# Fitting a minibinder to a charged helix and loop

This site on the DUF3562 domain-containing protein from Plantibacter poses a chemical problem: nonpolar and aromatic side chains lie among arginines, lysines and a few acids. Covering nonpolar surface is favorable, but taking water away from a charge is costly unless a partner replaces it.

Target sequence: MATDIDHEEIIRQLTEKLSDKYSGVDSARIGALVREEVSALAERPVQDYVTVLAERAVKKTLKRSEK

Starting binder, 86 residues: SKEIRKILKRQIKTIKKMKKISKEPVFSEIDIAVKDVLEDIDDKEDIIKVARTFMRLLNKVKEPKLRKLKKIYIKDAKKLLKILLN

The two are predicted to dock like this:
């Protein structure tokens, strides 16, 4: 079923992607933010969407921090 | 842009109507996603992702009562893509 998405793989891929985009931010901090957002979304009924929401949530947090 | 914001707000109204007809979880997800990109419309890539993702997911919902509302939502999503990909 489409809900058998590997959240650890999503976390790894998003962390790598966002670390490349926000190279001035500690990769460990980005990874922690990604894990937090993906974990908060893991029980949602539409899993295709988790990556989009998690990425946007982390980007918003990082934009608030950058100035 | 003002046009993008107008379309996103219209999609939120359409989603509210669909939620009154059906309790499919996808409608709550669309509502959250569209409101999220409306808060920060400068990231055009994210608006494109949301539009494409939810057109695809809505096409999977086979509820005859929703046929007109789905078409309205999808038409607006296509308008967003036309604006953002030009």
């Amino acid at each position: 079923m489409a809900t058998d998405i590997d959240h650890e793989e999503i976390i790894r891929q998003l962390t790598e992607k966002l670390s490349d985009k926000y190279s001035g931010v500690d990769s460990a901090r980005i990874g922690a933010l990604v894990r937090e957002e993906v974990s908060a979304l893991a029980e949602r009924p539409v899993q295709d969407y988790v990556t989009v929401l998690a990425e946007r949530a982390v980007k918003k947090t990082l934009k608030r921090s950058e100035k | 842009s003002k046009e993008i914001r107008k379309i996103l707000k219209r999609q939120i109204k359409t989603i509210k109507k669909m939620k009154k007809i059906s309790k499919e979880p996808v409608f709550s997800e669309i509502d959250i996603a569209v409101k999220d990109v409306l808060e920060d419309i400068d990231d055009k890539e994210d608006i494109i992702k949301v539009a494409r993702t939810f057109m695809r997911l809505l096409n999977k919902v086979k509820e005859p009562k929703l046929r007109k509302l789905k078409k309205i939502y999808i038409k607006d999503a296509k308008k967003l893509l036309k604006i953002l990909l030009n």

All structures and outcomes here are model predictions, not experimental results. Each candidate makes substitutions in the binder, starting from the best design so far, and is compared with that design.

## Glutamate 29 to arginine

Does this candidate outperform the starting design at binding?

Result: No, it is predicted to underperform. The substitution reverses a charge on helix 2, but neither design has a reliable pose to explain the loss. Binder Glu29 stays.

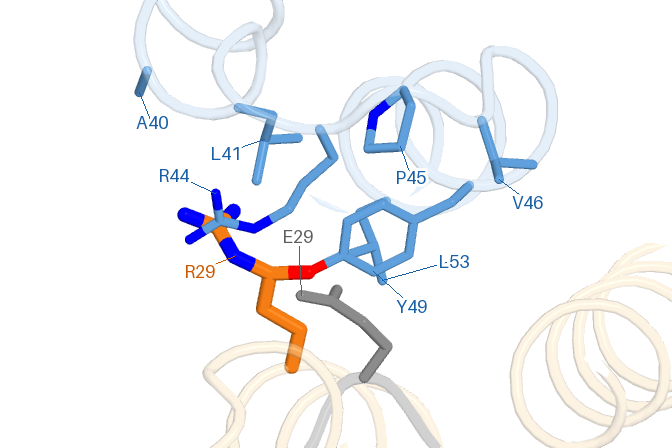
Glutamate 29 to arginine near target Arg44, Pro45 and Val46, with the old side chain gray, the new one orange and target residues blue. Only one of the repeated predictions is pictured each time, with dashes for its possible hydrogen bonds; the discussion ignores those that don't recur across predictions.

## Glutamate 39 to glutamine

Does this substitution help or harm binding?

Result: Neither, by prediction. Helix 2 loses a negative charge, and the binder's placement remains uncertain. The starting design stands.

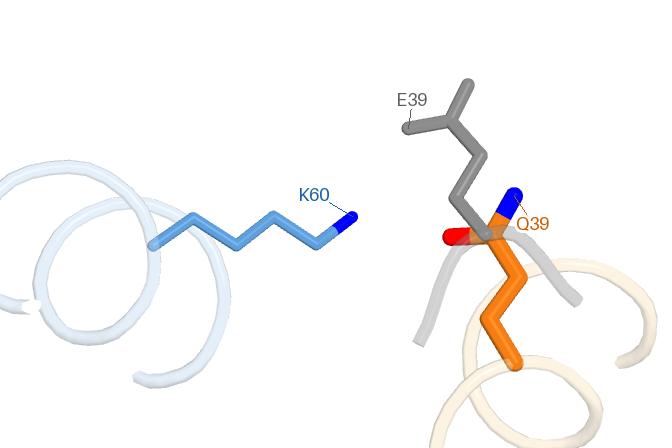
Glutamate 39 to glutamine, with target Lys60.

## Glutamate 29 to tyrosine, threonine 53 to serine

Is this candidate worth synthesizing for tighter binding?

Result: No, it is expected to bind worse. With helices 2 and 3 changed together and no dependable pose, neither substitution can be singled out. Both are dropped.

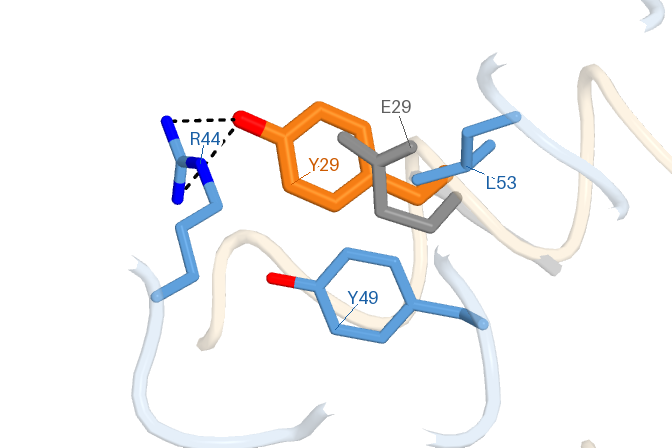
Glutamate 29 to tyrosine near target Arg44, Tyr49 and Leu53, with the old binder laid onto the new pose.

## Threonine 53 to isoleucine

Is binding preserved in this candidate?

Result: Preserved and improved, the model predicts. A definite pose emerges, with binder Ile53 on helix 3 resting against target Asp48 and Tyr49. A larger, nonpolar side chain probably suits the aromatic ring better than threonine does. Ile53 is carried forward.

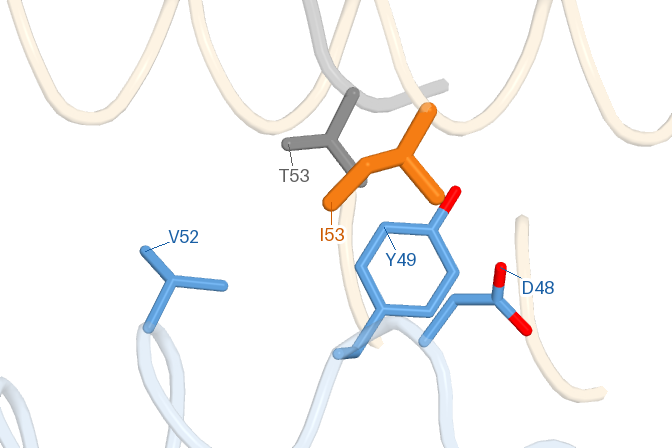
Threonine 53 to isoleucine, with target Asp48, Tyr49 and Val52.

## Aspartate 31 to alanine, tyrosine 73 to histidine

After these substitutions, does the binder bind more or less avidly?

Result: More avidly, the prediction suggests. Neither position, on helices 2 and 4 respectively, touches the target consistently before or after, so contacts do not explain the gain. Both substitutions are kept.

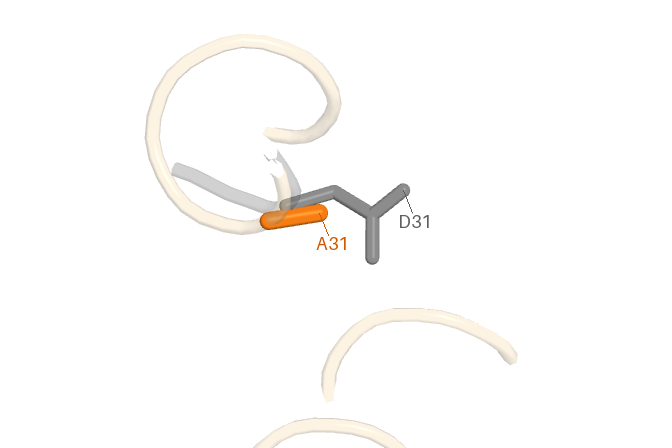
Aspartate 31 to alanine, with no target residue near enough to draw.

## Valine 26 to tyrosine, glutamate 29 to isoleucine

Gain, loss or no change from this pair?

Result: A large predicted loss. On helix 2, binder Val26 ordinarily touches target Val46, while binder Glu29 lies along target Arg44, Pro45 and Val46 and forms a salt bridge with that arginine. With both replaced, the binder cannot be placed reliably. The pair is dropped.

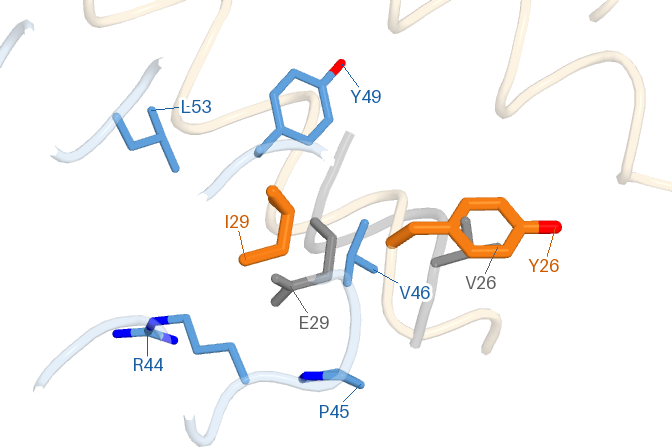
Valine 26 to tyrosine and glutamate 29 to isoleucine, near target Arg44, Pro45 and Val46.

## Phenylalanine 54 to aspartate

Does this candidate outperform the best design so far?

Result: Yes, by a wide predicted margin. On helix 3, binder Phe54 makes a backbone hydrogen bond with target Tyr49; Asp54 hydrogen-bonds to the same residue, apparently through its side chain. A carboxylate is a good acceptor for a tyrosine hydroxyl, which may explain the gain. Asp54 is kept.

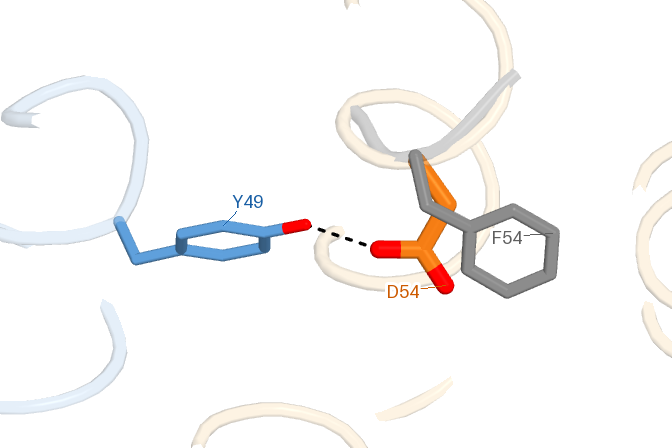
Phenylalanine 54 to aspartate, with target Tyr49.

## Glutamate 29 to leucine

Does leucine here help or harm binding?

Result: It harms predicted binding severely. Binder Glu29's salt bridge and packing along the target loop give way to an uncertain pose. Leucine offers nonpolar surface but cannot pair with target Arg44, suggesting that the charge matters. Glu29 stays.

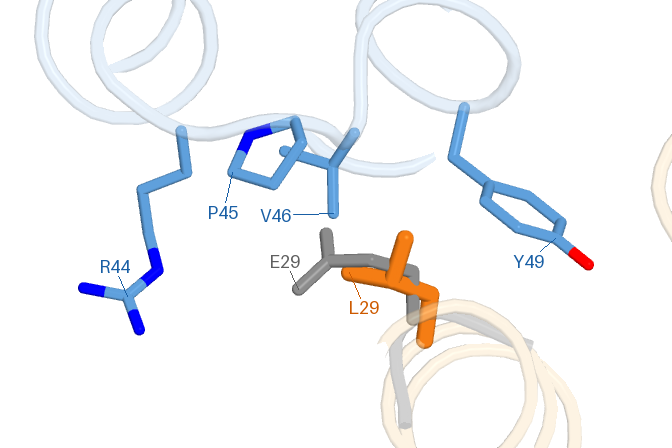
Glutamate 29 to leucine, with target Arg44, Pro45, Val46 and Tyr49.

## Lysine 20 to arginine, lysine 49 to arginine

Is this pair worth making if the goal is tighter binding?

Result: Probably not; computed binding looks unchanged. Binder position 20, on helix 1, makes no lasting contact. On helix 3, binder Arg49 adds a salt bridge to target Glu55 but, like the lysine, touches target Val52 and sits near the positive target Lys17. Neither substitution is kept.

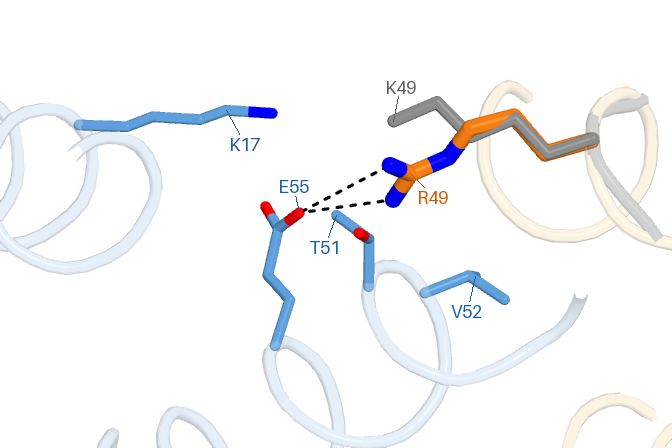
Lysine 49 to arginine, with target Lys17, Val52 and Glu55.

## Glutamate 24 to alanine, lysine 49 to arginine

Is binding preserved with these substitutions?

Result: Yes, essentially preserved in the model. Binder loop position 24 has no regular target partner either way. Binder Arg49 again reaches target Glu55 without evident benefit, perhaps because exposed charges are already well served by water. The pair is set aside.

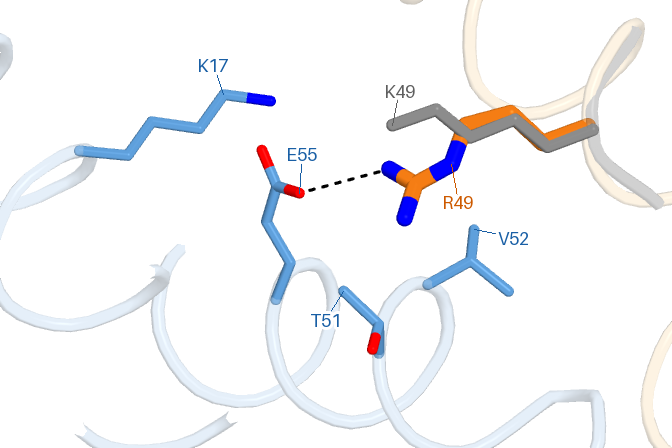
Lysine 49 to arginine, beside target Lys17, Thr51, Val52 and Glu55.

## Lysine 2 to arginine, aspartate 43 to glutamate

Does this candidate bind more or less avidly?

Result: Apparently neither; predicted binding holds level. Binder position 2, on helix 1, does not engage the target, and either acid at loop position 43 pairs with target Lys59. Neither substitution is adopted.

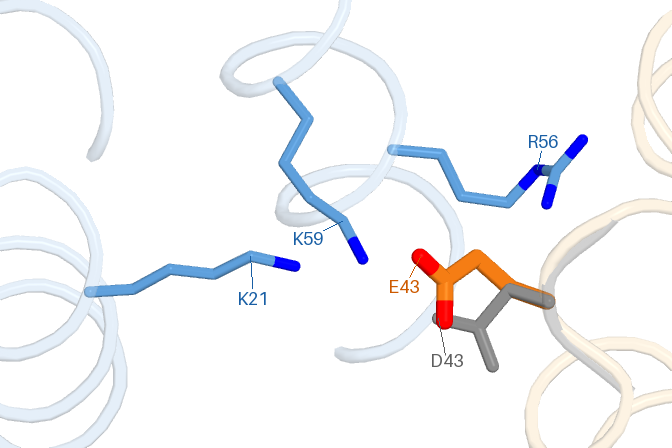
Aspartate 43 to glutamate, with target Lys21, Arg56 and Lys59.

## Lysine 16 to arginine, lysine 75 to arginine

Gain, loss or no change from these arginines?

Result: No appreciable change is predicted. These positions on helices 1 and 4 keep their charge and lack persistent target contacts. A salt bridge appears elsewhere, between binder Asp40 and target Lys63, without a clear advantage. The lysines stay.

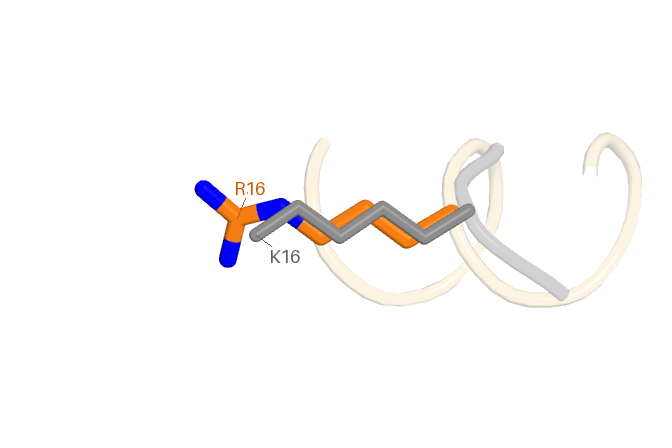
Lysine 16 to arginine, with no target residue within drawing range.

## Lysine 20 to arginine

Does this substitution alone outperform the best design so far?

Result: No, the designs are predicted to perform alike. That fits a conservative swap on helix 1 where neither side chain holds the target. Binder Lys20 stays.

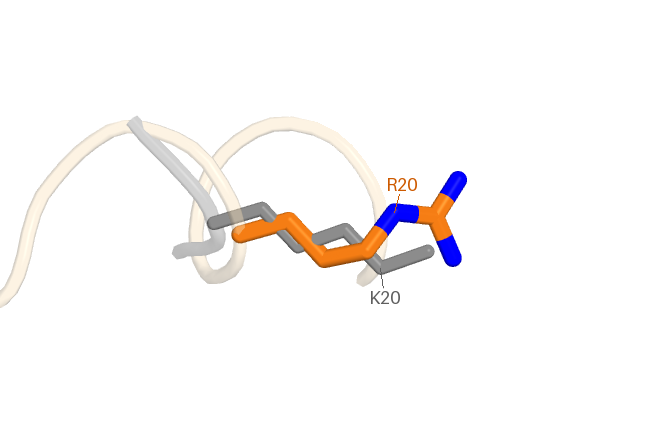
Lysine 20 to arginine, with no target residue close enough to show.

## Glutamate 29 to tryptophan, aspartate 36 to glutamate

Does this pair help or harm binding?

Result: It greatly harms modelled binding. Binder Trp29 spreads onto target Leu41, Tyr49 and Leu53, but loses target Pro45 and the Arg44 salt bridge. Farther along helix 2, binder Glu36 retains aspartate's contacts with target Leu53 and Arg56 and adds a bridge to target Lys60.

Meanwhile, binder Val26, Val37 and Lys49 lose their packing against target Val46, Arg56 and Val52, respectively. The added bulk may shift the binder. Both substitutions are dropped.

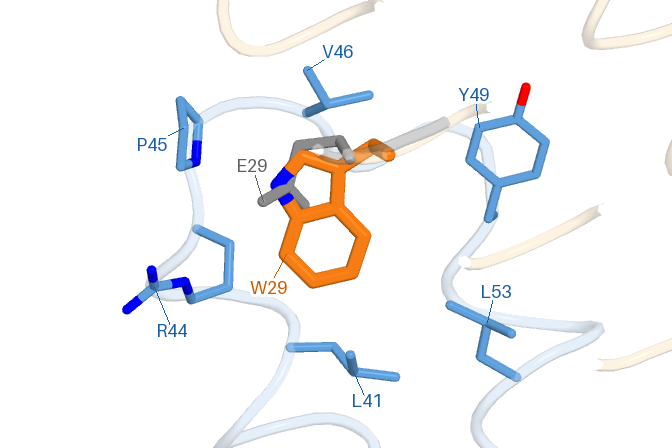
Glutamate 29 to tryptophan, among target Leu41, Arg44, Val46, Tyr49 and Leu53.

## Isoleucine 32 to arginine, alanine 33 to methionine

Would this candidate merit synthesis as a tighter binder?

Result: No, it is expected to bind far worse. On helix 2, binder Ile32 only grazes target Arg44, whereas Arg32 presses a like charge against it. Binder Met33 keeps alanine's contact with target Tyr49 and reaches target Leu53.

Binder Glu29, Asp36 and Val37 lose packing against target Arg44, Leu53 and Arg56, respectively. Repulsion, crowding or both could be responsible. Neither substitution is kept.

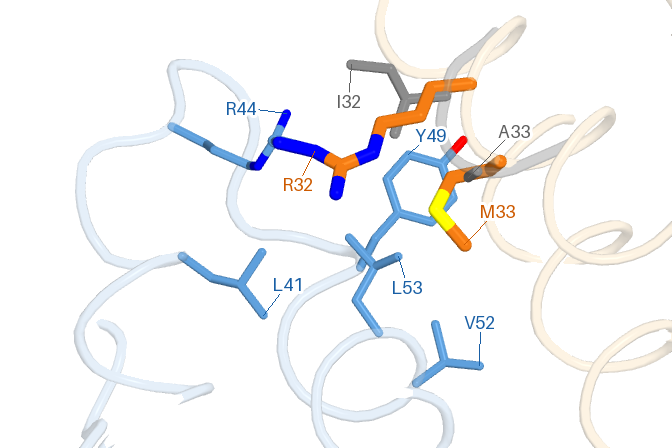
Isoleucine 32 to arginine and alanine 33 to methionine, near target Arg44, Tyr49 and Leu53.

## Aspartate 36 to tryptophan, aspartate 54 to leucine

Is binding preserved after these substitutions?

Result: No, predicted binding falls sharply. Binder Trp36 touches target Leu53 and Arg56 but forfeits the salt bridge to that arginine, against which binder Asp46 also stops packing. Binder Leu54, like the earlier phenylalanine, makes only a backbone hydrogen bond with target Tyr49. Either missing carboxylate could matter, and both aspartates stay.

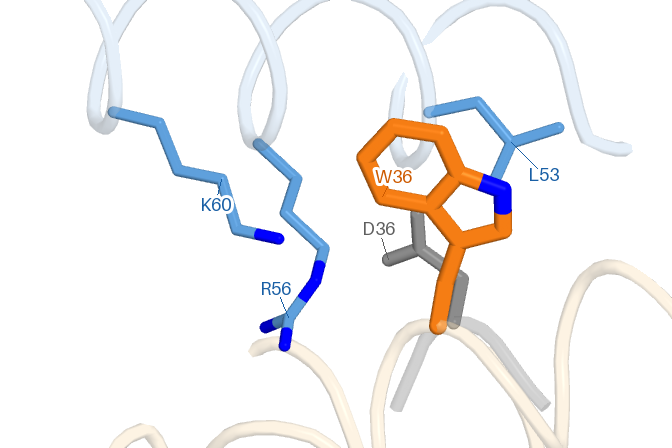
Aspartate 36 to tryptophan, with target Leu53, Arg56 and Lys60.

## What this target wants from a binder

The best design overall combines threonine 53 to isoleucine, aspartate 31 to alanine, tyrosine 73 to histidine and phenylalanine 54 to aspartate. It has a confidently modelled interface and is predicted to bind far better than the start.

Final sequence: SKEIRKILKRQIKTIKKMKKISKEPVFSEIAIAVKDVLEDIDDKEDIIKVARIDMRLLNKVKEPKLRKLKKIHIKDAKKLLKILLN

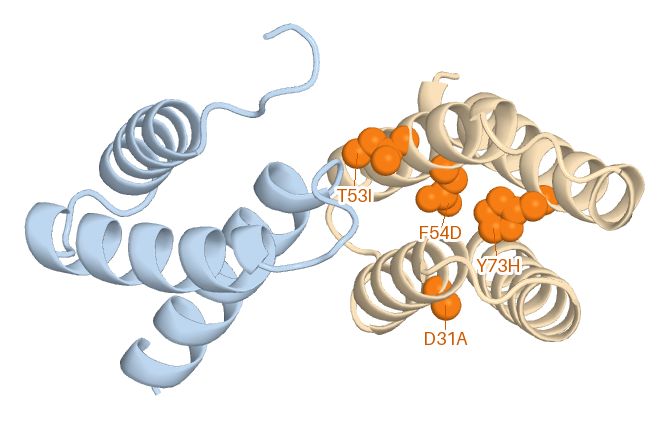
The whole final complex, with the target pale blue, the binder pale orange and side chains that differ from the start as orange spheres.

The predictions favor a nonpolar center on helices 2 and 3. Binder Ala33, Val50, Ile53 and Leu57 gather around target Tyr49, while binder Pro25 and Val26 cover target Pro45 and Val46. The clearest individual preferences are isoleucine over threonine at binder position 53 and a hydrogen-bonding aspartate at 54.

Around that center, they favor acids facing the target's positive charges, with the strongest evidence for binder Glu29 against target Arg44. Binder Asp36 and Asp46 pair with target Arg56, binder Asp43 and Asp46 with target Lys59, and binder Glu39 with target Lys60. Conversely, binder Arg56 meets target Asp48.

The predictions disfavor replacing binder Glu29. Larger residues at binder positions 26, 32, 33 and 36 also look risky, although that evidence comes only from paired substitutions. Swapping lysine for arginine offers little predicted benefit at the positions tried, even when it adds a salt bridge.